# Substitutions in a nanobody against a family 2 glycosyltransferase

Target, a glycosyltransferase family 2 protein from the Terrabacteria group: PGVARMMALSRASGELIKALDADDLLTPGALSRDIAVLADPAIDWTTCRVLDLLPDGTTAGFDSDPDEGPIERGAILRHWQRNGYVSSVVAGTLCIRRELLLELGGWMALPASEDTGLILAANACSDGYFIATCGMFYRKWPGQVTKSAAHNDDGERLARMRLIEERAEVMLAGRRCRATPSRTDPGSPPGSASGT

Starting binder, a 120-residue nanobody: EVQLVESGGGLVQPGGSLRLSCTTSTSLSNIVLMGWYRQAPGKQRELVASITILGTQRYADSMKGRFTISRDNARNTVFLEMNNLTTEDTAVYYCNAKIKVGIYRGSSYWGQGTQVTVSS

Backbone model:
Amino acid sequence: PGVARMMALSRASGELIKALDADDLLTPGALSRDIAVLADPAIDWTTCRVLDLLPDGTTAGFDSDPDEGPIERGAILRHWQRNGYVSSVVAGTLCIRRELLLELGGWMALPASEDTGLILAANACSDGYFIATCGMFYRKWPGQVTKSAAHNDDGERLARMRLIEERAEVMLAGRRCRATPSRTDPGSPPGSASGT
Amino acid sequence: EVQLVESGGGLVQPGGSLRLSCTTSTSLSNIVLMGWYRQAPGKQRELVASITILGTQRYADSMKGRFTISRDNARNTVFLEMNNLTTEDTAVYYCNAKIKVGIYRGSSYWGQGTQVTVSS
Repeated sequence: PGVARMMALSRASGELIKALDADDLLTPGALSRDIAVLADPAIDWTTCRVLDLLPDGTTAGFDSDPDEGPIERGAILRHWQRNGYVSSVVAGTLCIRRELLLELGGWMALPASEDTGLILAANACSDGYFIATCGMFYRKWPGQVTKSAAHNDDGERLARMRLIEERAEVMLAGRRCRATPSRTDPGSPPGSASGT
Repeated sequence: EVQLVESGGGLVQPGGSLRLSCTTSTSLSNIVLMGWYRQAPGKQRELVASITILGTQRYADSMKGRFTISRDNARNTVFLEMNNLTTEDTAVYYCNAKIKVGIYRGSSYWGQGTQVTVSS
């Protein structure tokens, strides 16, 4: 089991926050790719391909990884809803602008690393990008515990899942985050956008 | 390992109704998504309806209003009520259960199917 961390990155790209788990391994170039993509002010956050690193040294991918490129708002929520609450992206690879993270309530407002609530909210109200180059390995080891649902735990788990879903749906239907850099419109000054 | 047993199929006249049942070998509280699919001769298998562990129902567009999916946790059973059937509803109907293995993976299990035939 890992411990989630946040790291501040490069001032040249503005302040970026990168999620990390102590037990996970970044691959060469992972942070550089996040920074390069986020140099585009139209992109608010990134996530990347992850591979499981098995005890025998082999790797295994995830069937639902998106294609390289922009992630349509709401696509992660729709996948999650339609596929038994299995996320199409790994929240532990998130790299996100600090201002947006604060607008979304930060990591402290959302549950631990198994909770996809932050990335569902970010996908609902801002513009993400999926980096298909593998940026992280999830180490797996023998005897790693997988928690089974129990009846008593189900009530609290289901209530939390419902809250996460409702928040993302409300954001998708009627709210834009203001941390998004200004759109490039003909005649609009940079940084003058007023959000609705 | 989850076993699914469908029942309730059969022969029915156009305009009739059937209720399909899918009983699972594990508690429905362990199954995050239950679905009914169908496959007509020469066609690909298609989603008919699904219901999540949160109770959220989804229907294919052509079935909305005629079909109702529901679950009974006490019996470990998911139902598909099919009303106003037409010959185009003739197919083998399959139950599917998805169990979440982790945040990013699930396992999927299928029943053997039950035949629904709509003919006069």

The site consists mostly of target loops. The nanobody's CDR1 rests on target N83 and G84, while CDR2 meets target Y85 and the helical residues L158, M161 and R162. CDR3 follows the target loop through S87 and V90 and reaches F62 and D52. Numbering runs sequentially along each chain, without an antibody scheme.

All structures and binding effects here are computed rather than measured. Each trial is compared with the reference, the best design so far.

## Trial 1: Y104E

In CDR3, binder Y104 lies against target F62, S87, V89, V90 and Y138 and hydrogen-bonds to the A91 backbone. How does Y104E affect affinity?

Prediction: Affinity decreases, and tyrosine stays.

Glutamate keeps the hydrogen bond but packs only against target V90 and A91, and neighboring binder residues lose contacts too. Reduced packing and repulsion from nearby target D115 are the likely causes.

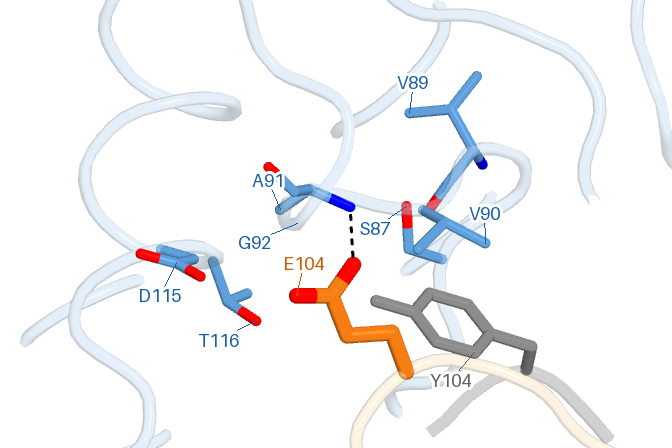
Y104E near target V90, A91 and D115, with the old side chain gray, the new one orange and target residues blue. Throughout, dashed lines are the polar contacts of just the one model drawn; some don't hold up in repeat predictions, and the text doesn't count them.

## Trial 2: S29Q

Binder S29, in CDR1, only grazes target D154. Would S29Q disrupt binding?

Prediction: No, binding looks undisturbed, and the reference is unchanged.

The backbone of Q29 hydrogen-bonds to target R157, apparently too peripheral a gain to matter.

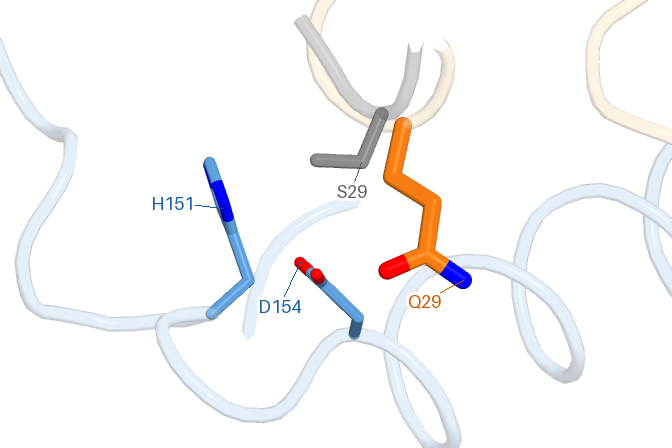
S29Q with target H151 and D154.

## Trial 3: I103F

Binder I103, in CDR3, shares a backbone-to-backbone hydrogen bond with target S87. If we introduce I103F, does binding go down?

Prediction: No, it holds steady. Isoleucine stays.

Phenylalanine preserves the same bond, suggesting that either bulky side chain can support this backbone contact.

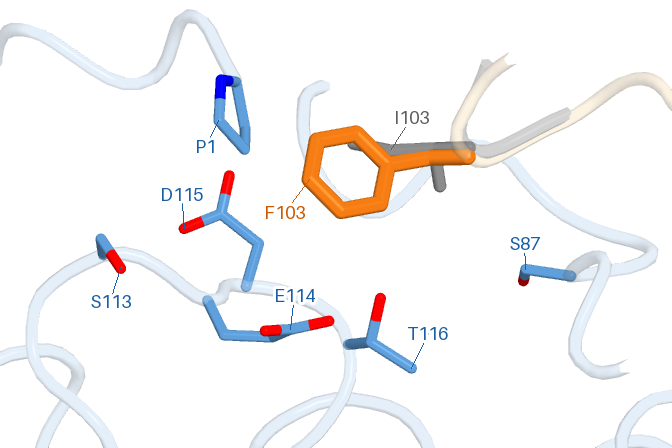
I103F with target S87 and S113 through T116.

## Trial 4: Y104R

Binder Y104 sits among target F62, S87, V89, V90 and Y138. Is Y104R expected to enhance or reduce affinity?

Prediction: It is expected to enhance affinity, and Y104R joins the reference.

Arginine gives up target Y138 and A91 but packs against F62 and S87 through V90. It adds a salt bridge to target D65 and hydrogen bonds to S64 and the S87 and S88 backbones. Its long stem probably stands in for the ring, while its charged tip reaches new polar partners.

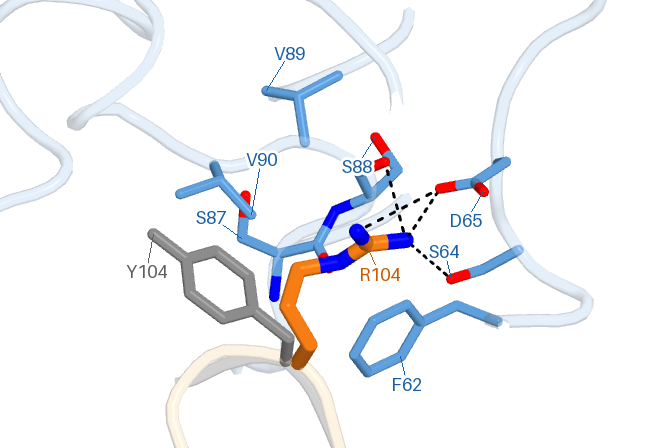
Y104R with target F62, S64, D65 and S87 through V90.

## Trial 5: N30L

Binder N30, in CDR1, has no lasting contact with the target. What does N30L do to affinity?

Prediction: There is no discernible effect, so asparagine stays.

Leucine also finds no stable partner, which probably leaves its hydrophobic surface unused.

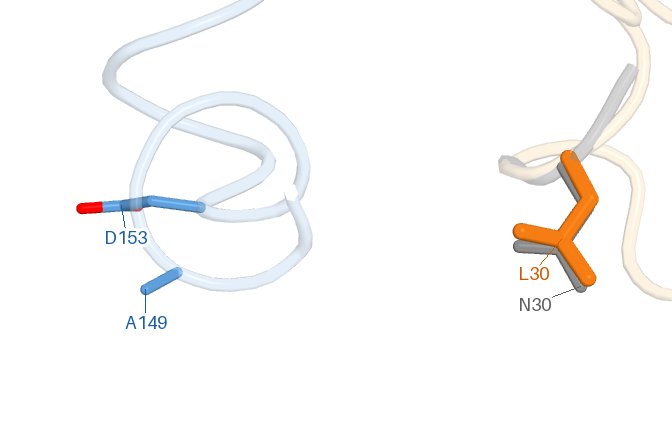
N30L with target A149 and D153.

## Trial 6: G106I

Binder G106, in CDR3, just brushes target V86. Would G106I disrupt binding?

Prediction: Yes, binding weakens, and glycine is retained.

Isoleucine packs against target V86, and binder K100 and I103 pick up contacts. However, binder L33, R58 and K100 lose packing against target G84, R82 and Y85, respectively. The added bulk may shift how the nanobody sits.

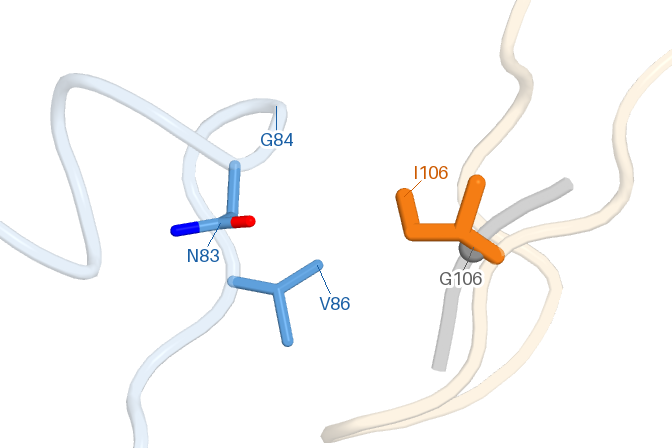
G106I with target N83, G84 and V86.

## Trial 7: R104T

Binder R104 combines broad packing, hydrogen bonds and a salt bridge to target D65. If we introduce R104T, does binding go down?

Prediction: Yes, it drops sharply. Arginine stays.

Threonine retains only the packing against target V90. It is uncharged and probably too short to reach arginine's other partners.

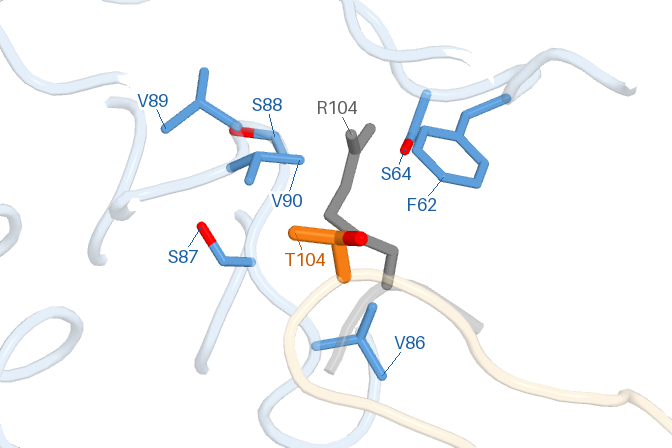
R104T with target F62, S64 and V86 through V90.

## Trial 8: N30G

Binder N30 has no steady partner on the target. Is N30G expected to enhance or reduce affinity?

Prediction: It is expected to do neither, and the reference stands.

Glycine makes no stable contact either, so the asparagine side chain appears dispensable.

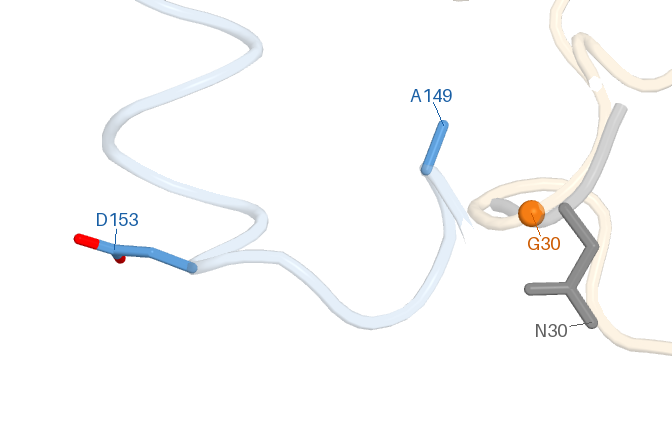
N30G with target A149 and D153.

## Trial 9: L33F

Binder L33, in CDR1, rests against target N83 and G84. How does L33F affect affinity?

Prediction: Affinity decreases, so leucine is kept.

Phenylalanine leans on target R82 instead. Binder K98 gains packing against target G84, but binder I53 loses its contact with target Y85. The rigid ring may be too large to sit closely against this loop.

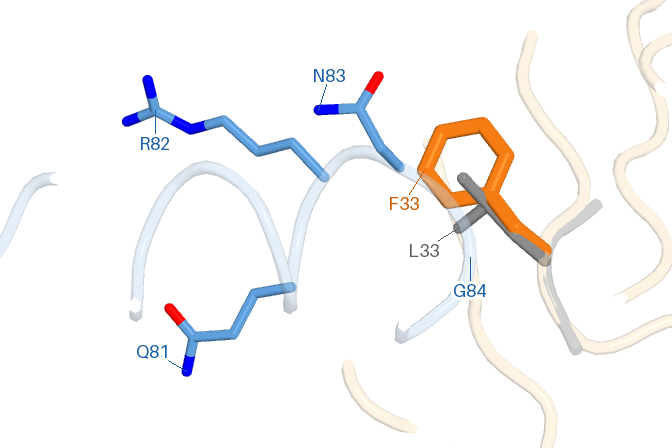
L33F with target Q81 through G84.

## Trial 10: I103G

Binder I103 holds target S87 through a bond between their backbones. Would I103G disrupt binding?

Prediction: Yes, binding is severely disrupted, and isoleucine remains.

Glycine has no steady target contact. Binder R104 loses packing against target S87 and S88, as does binder K100 against target Y85, although binder R105 gains a bond to the target A60 backbone. Since phenylalanine is tolerated, a substantial side chain here probably holds CDR3 in shape.

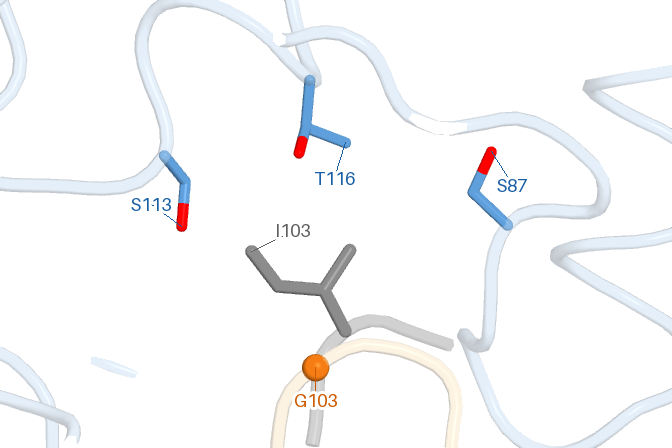
I103G with target S87, S113 and T116.

## Trial 11: G102L

Binder G102, in CDR3, makes only glancing contact with target V86. If we introduce G102L, does binding go down?

Prediction: Yes, it drops. Glycine stays.

Leucine's contact is just as slight. Elsewhere, binder R58 gains a hydrogen bond to target Q81, and binder I53 loses packing against target Y85. The local contacts do not explain the result, though the loop may need glycine's backbone freedom.

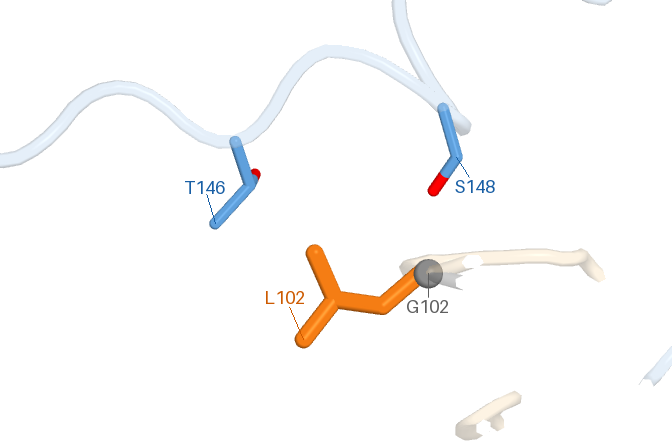
G102L with target T146 and S148.

## Trial 12: I53E and R104F

Binder I53, in CDR2, packs against target Y85 and L158, while binder R104 engages target F62, S64, D65 and S87 through V90. Are I53E and R104F together expected to enhance or reduce affinity?

Prediction: They are expected to reduce it greatly, and neither is kept.

The variant cannot be placed reliably on the target, so its contacts are unknown. A charge in a hydrophobic patch and the loss of arginine's salt bridge could both hurt, but their effects cannot be separated.

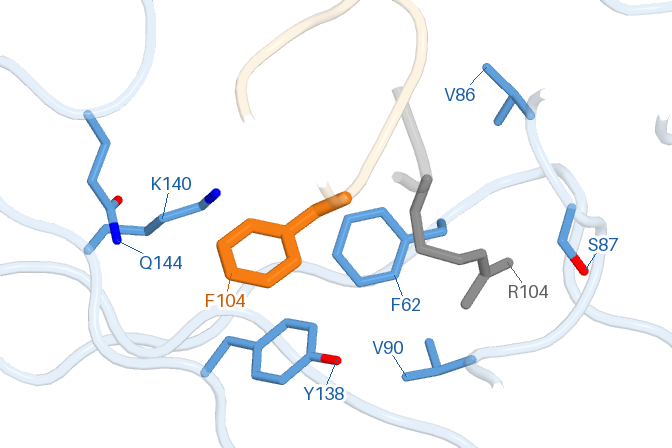
R104F with target F62, S87, V90 and Y138.

## Trial 13: L33Q

Binder L33 lies against target N83 and G84. What effect does L33Q have on affinity?

Prediction: No effect is discernible, and leucine stays.

Glutamine hydrogen-bonds to the target G84 backbone, and binder L54 and K98 gain contacts. This flexible side chain seems to trade packing for a polar bond, fitting where phenylalanine struggles.

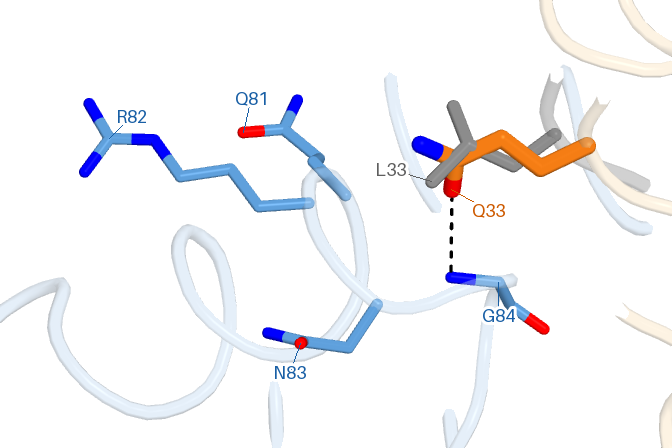
L33Q with target Q81 through G84.

## Trial 14: N30G and R105G

Binder N30 lacks a steady partner. Binder R105, in CDR3, forms a salt bridge with target D52, hydrogen-bonds to the G61 backbone and packs against F62. Would N30G with R105G disrupt binding?

Prediction: Yes, binding weakens, and the pair is dropped.

Binder G30 remains unengaged, G105 merely skims target V86, and binder R104 loses packing against target S87. Because N30G alone is neutral, losing the R105 side chain is the likely cause.

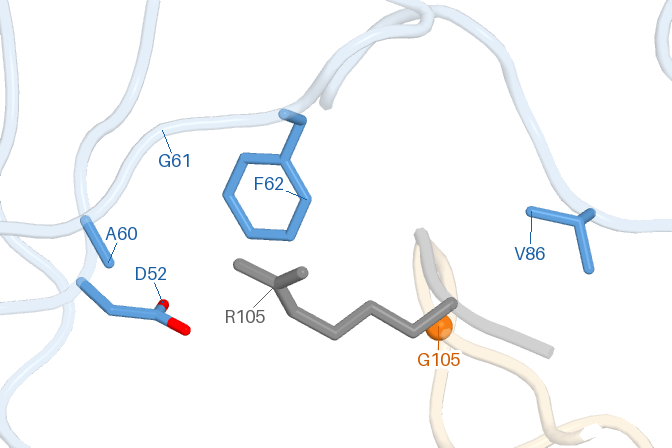
R105G with target D52, G61, F62 and V86.

## Trial 15: N30D

Binder N30 makes no persistent contact across the interface. If we introduce N30D, does binding go down?

Prediction: No, it holds steady, and the reference is unchanged.

Aspartate is equally unengaged, so a negative charge seems to matter little here. The binder L54 backbone gains a hydrogen bond to target R162, without a predicted benefit.

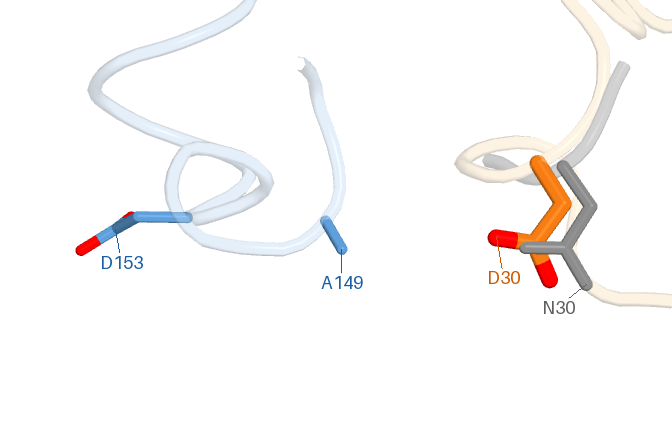
N30D with target A149 and D153.

## Trial 16: N30I and V32T

In the reference's CDR1, N30 has no stable contact, while V32 packs against target G84 and Y85. Are N30I and V32T together expected to enhance or reduce affinity?

Prediction: They are expected to enhance it, and both join the reference.

Binder I30 finds no steady partner. Binder T32 no longer packs against target Y85, but stays against G84 and hydrogen-bonds to its backbone. Binder L54 and T56 gain hydrogen bonds to target R162 and E165, respectively, and binder K100 gains packing against target V86. Threonine's hydroxyl on a valine-sized frame is a plausible explanation, but neither substitution is tested alone, so the credit belongs to the pair.

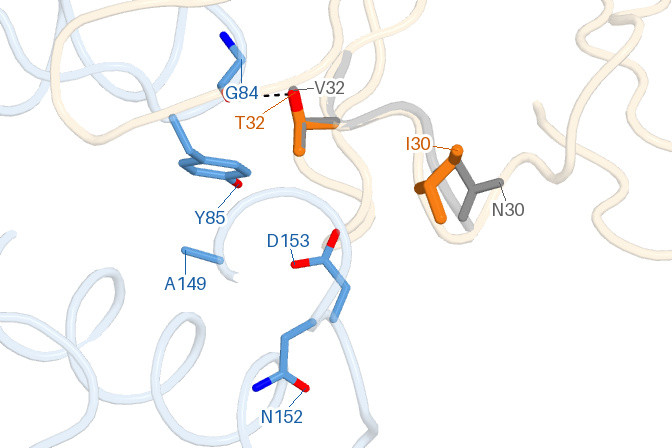
V32T and N30I with target G84, Y85, A149, N152 and D153.

## Trial 17: R58N

Binder R58, in CDR2, lies against target R82, bringing two positive charges close. How does R58N affect affinity?

Prediction: There is no discernible change, so arginine stays.

Asparagine keeps the packing and removes the like-charge pairing, while binder I30, T32 and K100 gain contacts with target N152. The repulsion may simply be mild, and the added contacts bring no predicted advantage.

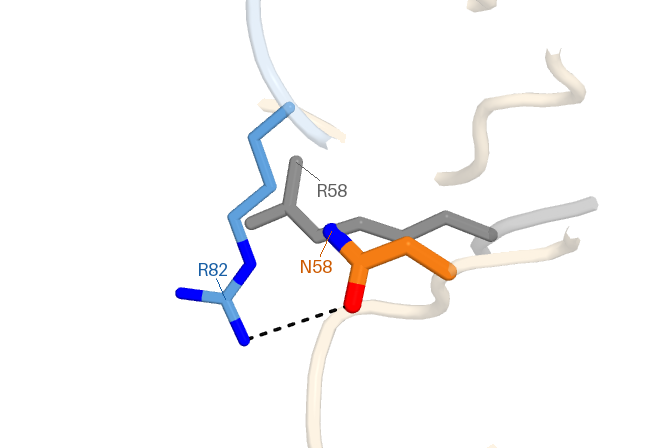
R58N with target R82.

## The final design: N30I, V32T and Y104R

The best design overall: EVQLVESGGGLVQPGGSLRLSCTTSTSLSIITLMGWYRQAPGKQRELVASITILGTQRYADSMKGRFTISRDNARNTVFLEMNNLTTEDTAVYYCNAKIKVGIRRGSSYWGQGTQVTVSS

It is predicted to bind far better than the starting nanobody, and its interface is modelled with confidence.

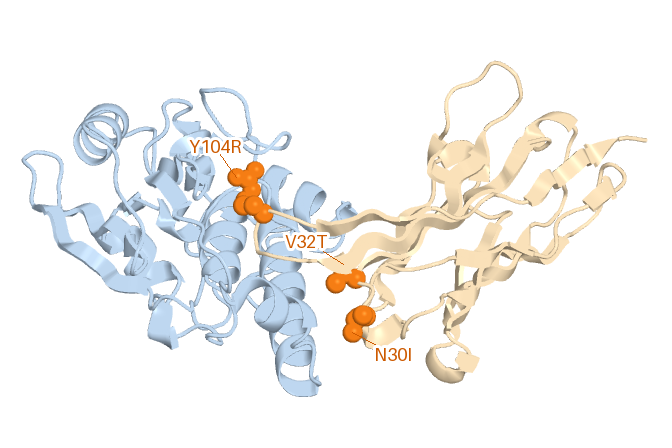
The final complex, with the target pale blue, the binder pale orange and side chains that differ from the start as orange spheres.

## What this target wants from a binder

The predictions favor two arginines in CDR3. Binder R104 combines packing along the target's S87 to V90 loop with a salt bridge to D65, while binder R105 pairs with target D52. Around them, the favored loop has a bulky residue at 103, either isoleucine or phenylalanine, and glycines at 102 and 106.

In CDR1, the predictions favor T32 together with I30, and leucine or glutamine at 33. Binder positions 29, 30 and 58 tolerate the single substitutions tried. In CDR2, I53 and L54 supply hydrophobic packing against target Y85 and the adjacent helix, though neither is varied alone.

The predictions argue against a short or acidic residue at binder position 104, glycine at 103 or 105, bulk at 102 or 106, and phenylalanine at 33.